# Antibody contacts on a 4-hydroxybenzoyl-CoA thioesterase

This site on a Planctomycetales 4-hydroxybenzoyl-CoA thioesterase mixes charged helix residues with loops offering backbone groups and small nonpolar patches. An antibody Fv must cover it while replacing the water it strips from polar atoms. Every structure and binding outcome here is a prediction, with no measurement behind it.

Target: MPHFSTQRRVEFYETDMAGIVHFSNFFRYMEQAEHEFFRSLGLKISGKTAEGIEIGWPRVACQCDYRAPARYEEVITIDVTIIRQTTRSLTMSYVFSRDGKILASGEMTTVCCTMQEGALKAIEIPPSYLDRLPAVDFTGTSNNAP

Starting Fv: VH: QVQLQQSDAELVKPGASVKISCKASGYDFTIFAMHWVKQKPEQGLEWIGYIKPLFGKTKYNEKFKGKATLTADKSSSTAYMQLNSLTSEDSAVYFCKMHVIGYWGQGTTLTVSS VL: DIVMTQSQKFMSTSLGNRVSVTCKASQNVGEFVAWFQQKPGQSPKTLIYSASTRFSGVPDRFTGSGSGTDFTLTINNVQSEDLAEYFCQQDFNTPYTFGGGTKLEIK

Backbone model:
């Protein structure tokens, strides 16, 4: 069961002449779904520490595997799951489907960072985020209890 | 659609233990934290702690460590809070609450009476 | 522990008026503040989370504002059903502390 699920309608400007979503737009769909997921937890992708220092979640790796086309006017379901968490990062999977058929699957890794005095520094995920995030097996992909 | 159904009111003697239940429906119980809150009329609301049911991870308000024990049964989608060594100061209404921004249970009134 | 202070314990107003309930955090909590409504004999209901985002089904006459240490719940066009106690809560760091509450009375 995914940690979060959302839907979107494919818009004309996202498609090629055949009405098929250009592959690059799936990365934008993943970004939008990530923002919606954080919002559902009462979190923002950008924010500030208690000291007023800006927090961000820059992306450091992404991939997407394509299995079937998504077409103009179709409503696609995007299932988001945190599949890996470290002290400083999150890796999320994204499953794109329509009527139960998998269209694509993606993965994106983001790192919790501050920006202070022009420097971007990776930091440990703050308690305010950790307490709200779904439980994930810290050392692997399994959901087995310790 | 989210529903949190808590167990019935309890009348117990000092020194006893009680276990309050919170049965969840309408969402995946295993994924998100279940929070517990104490309310006394003149003392307001106090956060007790949470449990994330998937792995049983808990976090407690230090004030309630030793008093409250949080557990969860994934198969029945039910969270539990056990309160030990009850005194009159434990008489209150106790709420479960799904996720920090989520829905509240109806409350369970605990009365500790000699 | 982060202390959440609601300096006004009681407020009284008339139907149709605008009222503001304030909440002050003892340290910067960013936007991690929620507001709850509790009517007599009922469980609390979530009104606002993340300082300004309305919870599902909450009328738009309820608005939240603020960040850092100073937060406000504003009720526009007060209705008779708004007779309740209002609590803030910070959910930035544990323990997730609540304000003492503000009771709104309607004349």
């Amino acid at each position: 069961m995914p940690h979060f699920s959302t839907q979107r309608r494919v818009e004309f400007y996202e498609t090629d002449m055949a009405g098929i979503v250009h592959f690059s737009n799936f990365f934008r769909y993943m970004e939008q779904a990530e923002h919606e997921f954080f919002r559902s937890l009462g979190l923002k992708i950008s924010g500030k520490t208690a000291e007023g220092i800006e927090i961000g979640w820059p992306r450091v790796a992404c991939q997407c595997d394509y299995r079937a086309p998504a077409r103009y006017e179709e409503v696609i379901t995007i299932d988001v799951t945190i599949i890996r968490q470290t002290t400083r990062s999150l890796t999320m999977s994204y499953v794109f489907s329509r009527d139960g058929k998998i269209l694509a699957s993606g993965e994106m890794t983001t790192v919790c960072c501050t920006m202070q005095e022009g420097a971007l520094k990776a930091i440990e995920i703050p308690p305010s985020y950790l307490d709200r995030l779904p439980a994930v097996d810290f050392t692997g992909t399994s959901n087995n209890a310790p | 659609q989210v529903q949190l159904q808590q167990s019935d009111a309890e009348l117990v003697k000092p020194g006893a233990s009680v276990k309050i239940s919170c049965k969840a429906s309408g969402y995946d119980f295993t994924i998100f934290a279940m929070h517990w809150v104490k309310q006394k009329p003149e003392q307001g609301l106090e956060w007790i702690g949470y449990i994330k049911p998937l792995f049983g991870k808990t976090k407690y308000n230090e004030k309630f460590k030793g008093k409250a024990t949080l557990t969860a049964d994934k198969s029945s989608s039910t969270a539990y809070m056990q309160l030990n060594s009850l005194t009159s100061e434990d008489s209150a209404v106790y709420f479960c609450k799904m996720h920090v921004i989520g829905y509240w249970g109806q409350g369970t009134t605990l009365t500790v009476s000699s | 522990d982060i202390v959440m202070t609601q300096s006004q314990k009681f407020m009284s107003t008339s139907l149709g008026n605008r009222v503001s309930v304030t909440c002050k955090a003892s340290q910067n909590v960013g936007e991690f503040v929620a507001w709850f409504q509790q009517k007599p004999g009922q469980s609390p209901k979530t009104l606002i989370y993340s300082a300004s985002t309305r919870f599902s089904g909450v009328p738009d006459r309820f608005t939240g504002s603020g960040s850092g240490t100073d937060f406000t719940l504003t009720i526009n066009n007060v209705q008779s059903e708004d007779l309740a106690e209002y609590f803030c809560q910070q959910d930035f760091n544990t323990p997730y502390t609540f304000g003492g509450g503000t009771k709104l009375e309607i004349k």

Numbering runs sequentially along each chain. Each step is compared with the parent, the best design up to that point.

## The target's terminal loops

Step 1 makes heavy-chain D28N in CDR-H1, where the aspartate grazes target M1. With this change, predicted binding improves, and the variant becomes the parent. The asparagine rests against M1, perhaps because a neutral amide tolerates a nonpolar neighbor better than a carboxylate does. Elsewhere, heavy-chain K59 settles against target D131 and light-chain N28 releases target A50.

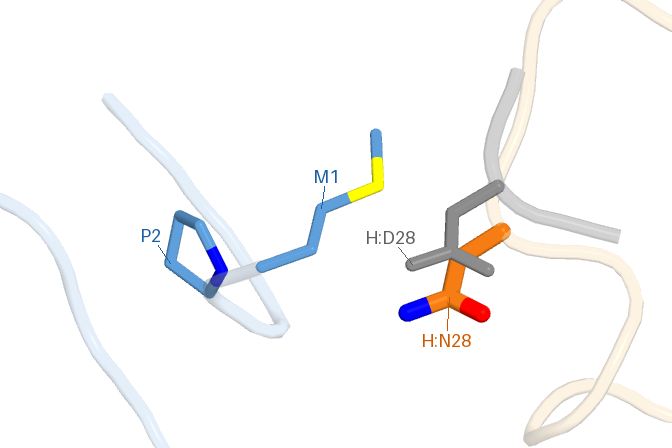
Heavy-chain D28N beside target M1 and P2, with the old side chain gray, the new one orange and the target blue. Each close-up shows one of several predicted models, with close polar atoms joined by dashes; the text goes by what most predictions agree on, which may be fewer bonds.

Step 2 pairs heavy-chain F55N and K59Y in CDR-H2. F55 lies against target D137, and K59 forms a salt bridge with target D131. The pair is predicted to destabilize the complex and is dropped. N55 only brushes target A135 and Y59 finds no lasting partner, so lost ring contact, lost charge pairing or both could be responsible.

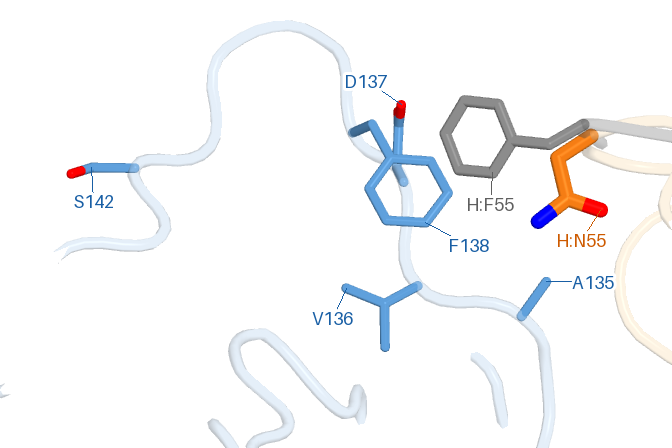
Heavy-chain F55N with target A135, V136, D137 and F138.

## The helix at target D131 and R132, and its flanks

Step 3 combines heavy-chain N28W with light-chain D91Y and F92Q in CDR-L3. N28 touches target M1, F92 covers target T49 and A50, and D91 holds target R132 by a salt bridge and a backbone hydrogen bond. As a result of these changes, predicted affinity decreases sharply, and the parent stays. No reliable complex emerges. Removing the arginine's charge partner is a plausible cause, though not an isolated one.

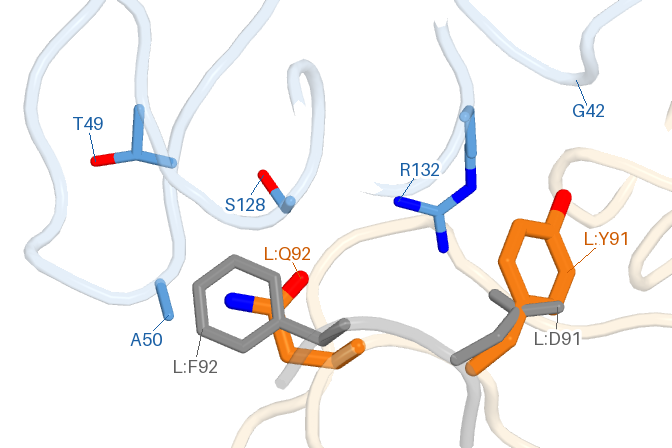
Light-chain F92Q and D91Y with target T49, A50, S128 and R132.

Step 4 makes heavy-chain Y50F and F55S, plus light-chain Y49L in the framework. Y50 hydrogen-bonds to target D131, F55 meets target D137, and Y49 touches target G42. With these changes, modelled binding weakens, so none is kept. F50 still lies against D131 but lacks the bonding hydroxyl, while S55 and L49 lose steady contact. Any of these losses may contribute.

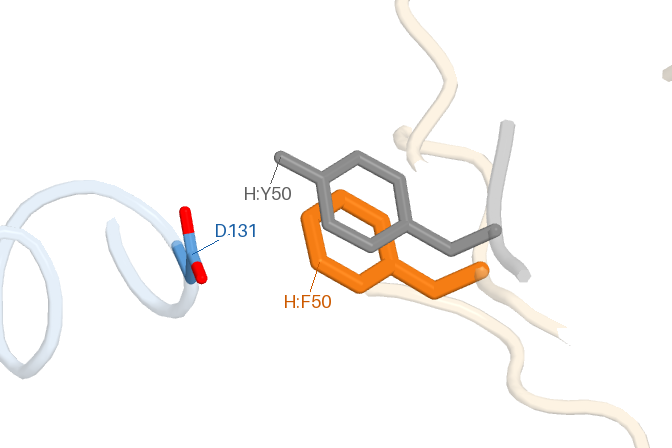
Heavy-chain Y50F beside target D131.

Step 5 brings heavy-chain K57R and light-chain N93L. K57 has no steady target contact, and N93 skims target P127. The computed outcome is a more stable complex, which becomes the parent. R57 remains unengaged, while L93 reaches target A50. That nonpolar contact may help, but the changes are not separated, and some packing at target G42, S128 and D131 disappears.

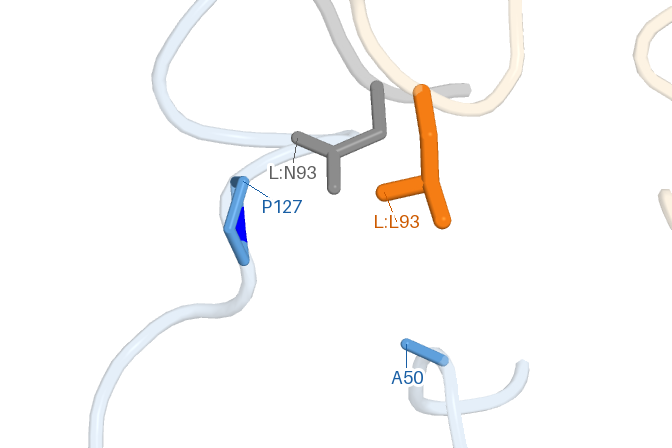
Light-chain N93L with target A50 and P127.

Step 6 tries heavy-chain F55Y and K59N with light-chain D91W. F55 covers target V136 and D137, while K59 and D91 pair with target D131 and R132 respectively. Expected affinity falls steeply as a result, and the variant is set aside. It has no dependable placement on the target, plausibly because both of the helix's charge partners are gone.

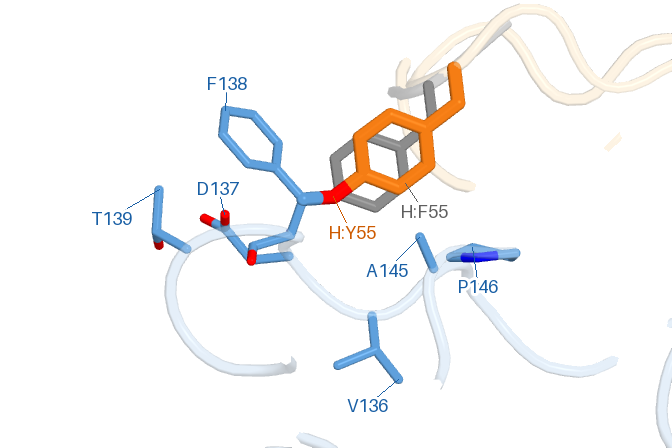
Heavy-chain F55Y with target V136, D137, F138 and T139.

Step 7 is heavy-chain K52R alone, replacing a lysine that hydrogen-bonds to the backbone of target L130 and L133. With K52R, predicted binding weakens, and the lysine stays. The arginine keeps the L130 bond but trades L133 for a salt bridge with target D131. Light-chain Y49 and Y96 gain hydrogen bonds, while heavy-chain I31 leaves target H3. Lysine's compact ammonium group probably fits between the backbone carbonyls better than a broad guanidinium does.

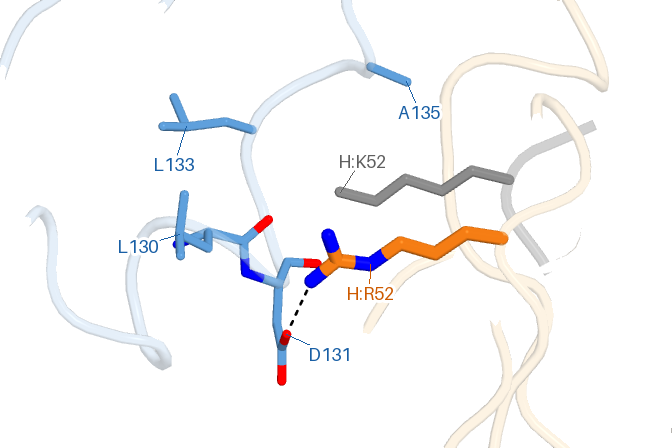
Heavy-chain K52R with target L130, D131, L133 and A135.

## The rim of the site

Step 8 makes heavy-chain N28Y and light-chain Y49F. In the parent, N28 lightly contacts target M1, and Y49 skims target R39 and G42. The pair leaves the complex's predicted stability about unchanged, so the parent is retained. Y28 leans on M1 and F49 grazes R39, but heavy-chain I31 loses its backbone bond to target A135 and heavy-chain F32 leaves target P134. Gains and losses may cancel.

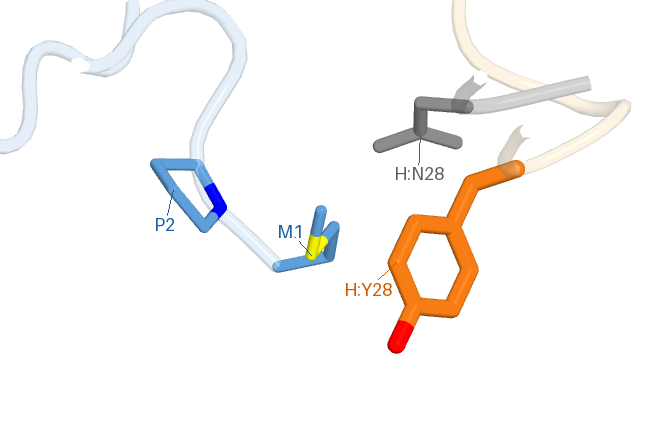
Heavy-chain N28Y beside target M1 and P2.

Step 9 joins heavy-chain I31L to light-chain F92W and L93Q. I31 touches target H3 and P134 and bonds to the A135 backbone; F92 and L93 share target A50, with F92 also on S128. As a result of the trio, computed affinity decreases greatly, and it is discarded. L31 loses P134, Q93 disengages, and W92 adds target T49. The bulky indole may fit poorly, but the contacts, including gains elsewhere, do not explain so large a drop.

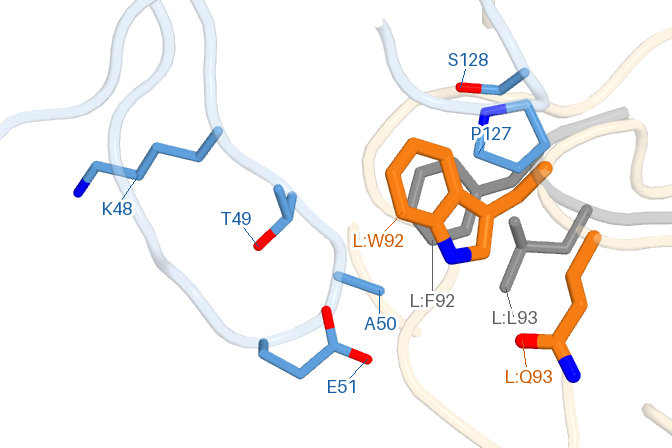
Light-chain F92W and L93Q with target T49, A50, P127 and S128.

Step 10 makes heavy-chain I31V, L54D and I101T. I31 has the contacts just described, L54 rests on target A135, and I101 in CDR-H3 has no steady partner. With these changes, predicted binding improves, and all are carried forward. V31 keeps only target H3, D54 grazes A135, and T101 stays unengaged. Nearby, heavy-chain N28 bonds to the target P2 backbone, and heavy-chain K52 and F55 gain packing on target D131 and A135. The loops may seat better overall, despite lost contacts at target P134 and A50.

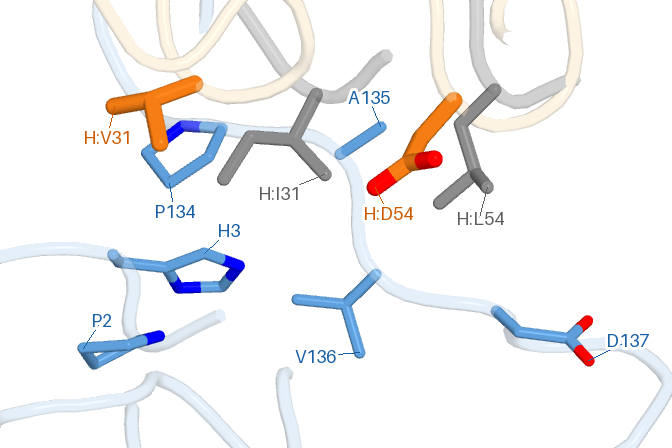
Heavy-chain I31V and L54D with target H3, P134 and A135.

Step 11 pairs heavy-chain F55N with light-chain L93N. F55 now spans target A135, V136 and D137, and L93 lies on target P127. The modelled outcome is a less stable complex, and the parent stands. N55 retains only A135, N93 scarcely reaches P127, and heavy-chain R57 loses a bond it has acquired to the V136 backbone. Small amides probably cover these patches less well than large nonpolar side chains.

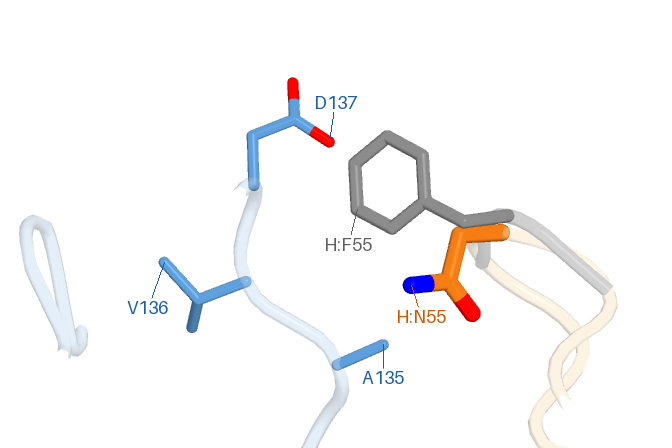
Heavy-chain F55N with target A135, V136 and D137.

Step 12 combines heavy-chain V31A with light-chain S50D and T94K. V31 contacts target H3, while S50 and T94 brush target G42 and D131 respectively. Predicted affinity drops severely as a result, and the changes are abandoned. The Fv cannot be placed with confidence. Lost packing or poorly accommodated new charges might be the cause; the modest parent contacts do not settle it.

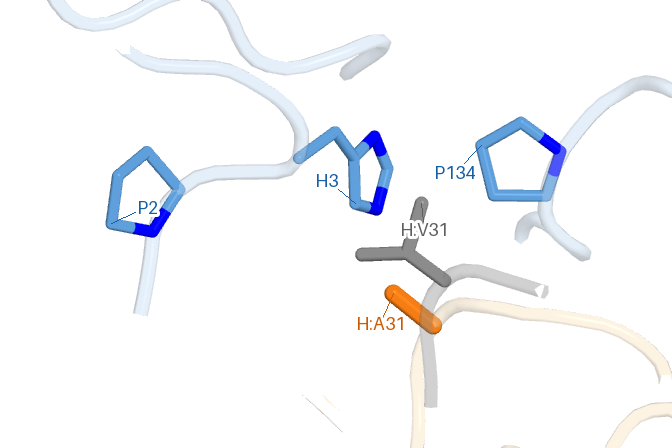
Heavy-chain V31A, overlaid on the parent's pose, with target P2, H3 and P134.

## The helix and the neighboring loop

Step 13 makes heavy-chain Y50N and light-chain Y96F. Y50 lies against target D131 and hydrogen-bonds to it, while Y96 lightly contacts target D131 and R132. With this pair, expected binding weakens greatly, and neither change is kept. The complex's arrangement becomes uncertain. Both tyrosine hydroxyls near D131 are gone, which may leave its carboxylate short of donors.

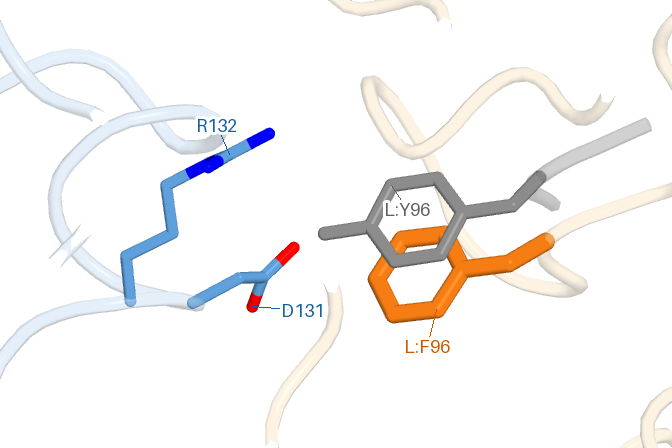
Light-chain Y96F with target D131 and R132.

Step 14 is light-chain F92Q alone, replacing a ring that rests on target A50 and S128. It is predicted to stabilize the complex and becomes the parent. Glutamine touches both residues only lightly. The contacts do not explain the gain, though a flexible polar side chain may suit this edge better than a ring. The result also suggests that F92Q was not the main liability in step 3.

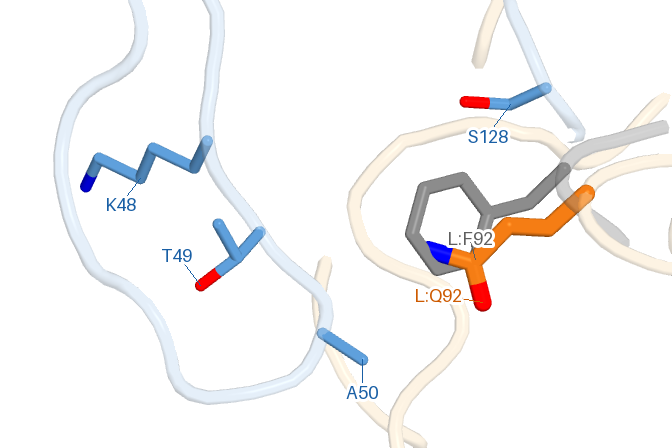
Light-chain F92Q with target T49, A50 and S128.

Step 15 combines heavy-chain Y50W and K59S with light-chain S50R. Y50 and K59 make polar bonds to target D131, and S50 grazes target G42. As a result of these changes, computed affinity decreases sharply, and the parent stays. W50 touches D131 without bonding, and S59 disengages. R50 bonds to the G42 backbone and meets target L43, but crowds the positive target K44. Charge repulsion and the lost D131 bonds are both likely costs.

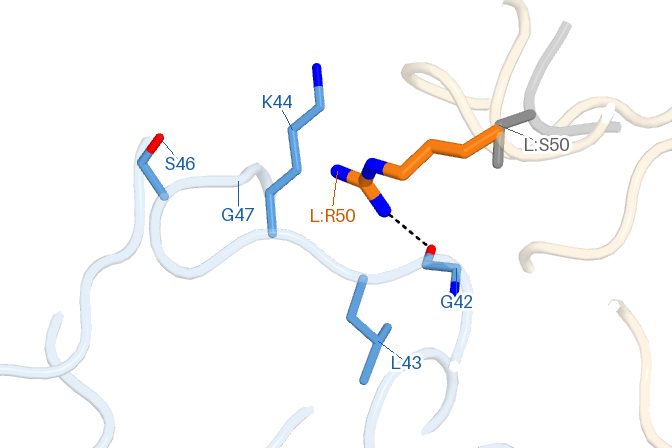
Light-chain S50R with target G42, L43 and K44.

## The interface as a whole

The best design comes from step 14, with a confidently modelled interface and far better predicted binding than the start. It carries heavy-chain D28N, I31V, L54D, K57R and I101T, and light-chain F92Q and N93L.

Final Fv: VH: QVQLQQSDAELVKPGASVKISCKASGYNFTVFAMHWVKQKPEQGLEWIGYIKPDFGRTKYNEKFKGKATLTADKSSSTAYMQLNSLTSEDSAVYFCKMHVTGYWGQGTTLTVSS VL: DIVMTQSQKFMSTSLGNRVSVTCKASQNVGEFVAWFQQKPGQSPKTLIYSASTRFSGVPDRFTGSGSGTDFTLTINNVQSEDLAEYFCQQDQLTPYTFGGGTKLEIK

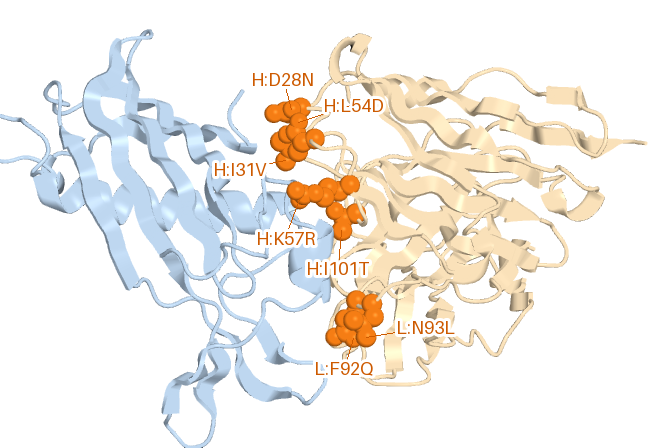
The final complex, with the target pale blue, the binder pale orange and side chains that differ from the start as orange spheres.

The predictions favor keeping partners for target D131 and R132. Heavy-chain Y50 and K59 give D131 a hydroxyl and a positive charge. Light-chain D91 gives R132 a carboxylate, with heavy-chain H99 and V100 and light-chain F32 packed around the arginine. They also favor lysine at heavy-chain 52 for the target L130 and L133 backbone, and phenylalanine at heavy-chain 55 across target A135 to D137. Every variant replacing Y50, F55, K59 or D91 fares worse, although each carries other changes too.

At the rim, the predictions favor neutral amides at heavy-chain 28 and light-chain 92 and, less certainly, leucine at light-chain 93 against target P127. They argue against stripping polar partners from the helix, adding bulk merely to gain contact, or placing positive charge beside target K44, which already pairs with light-chain E31.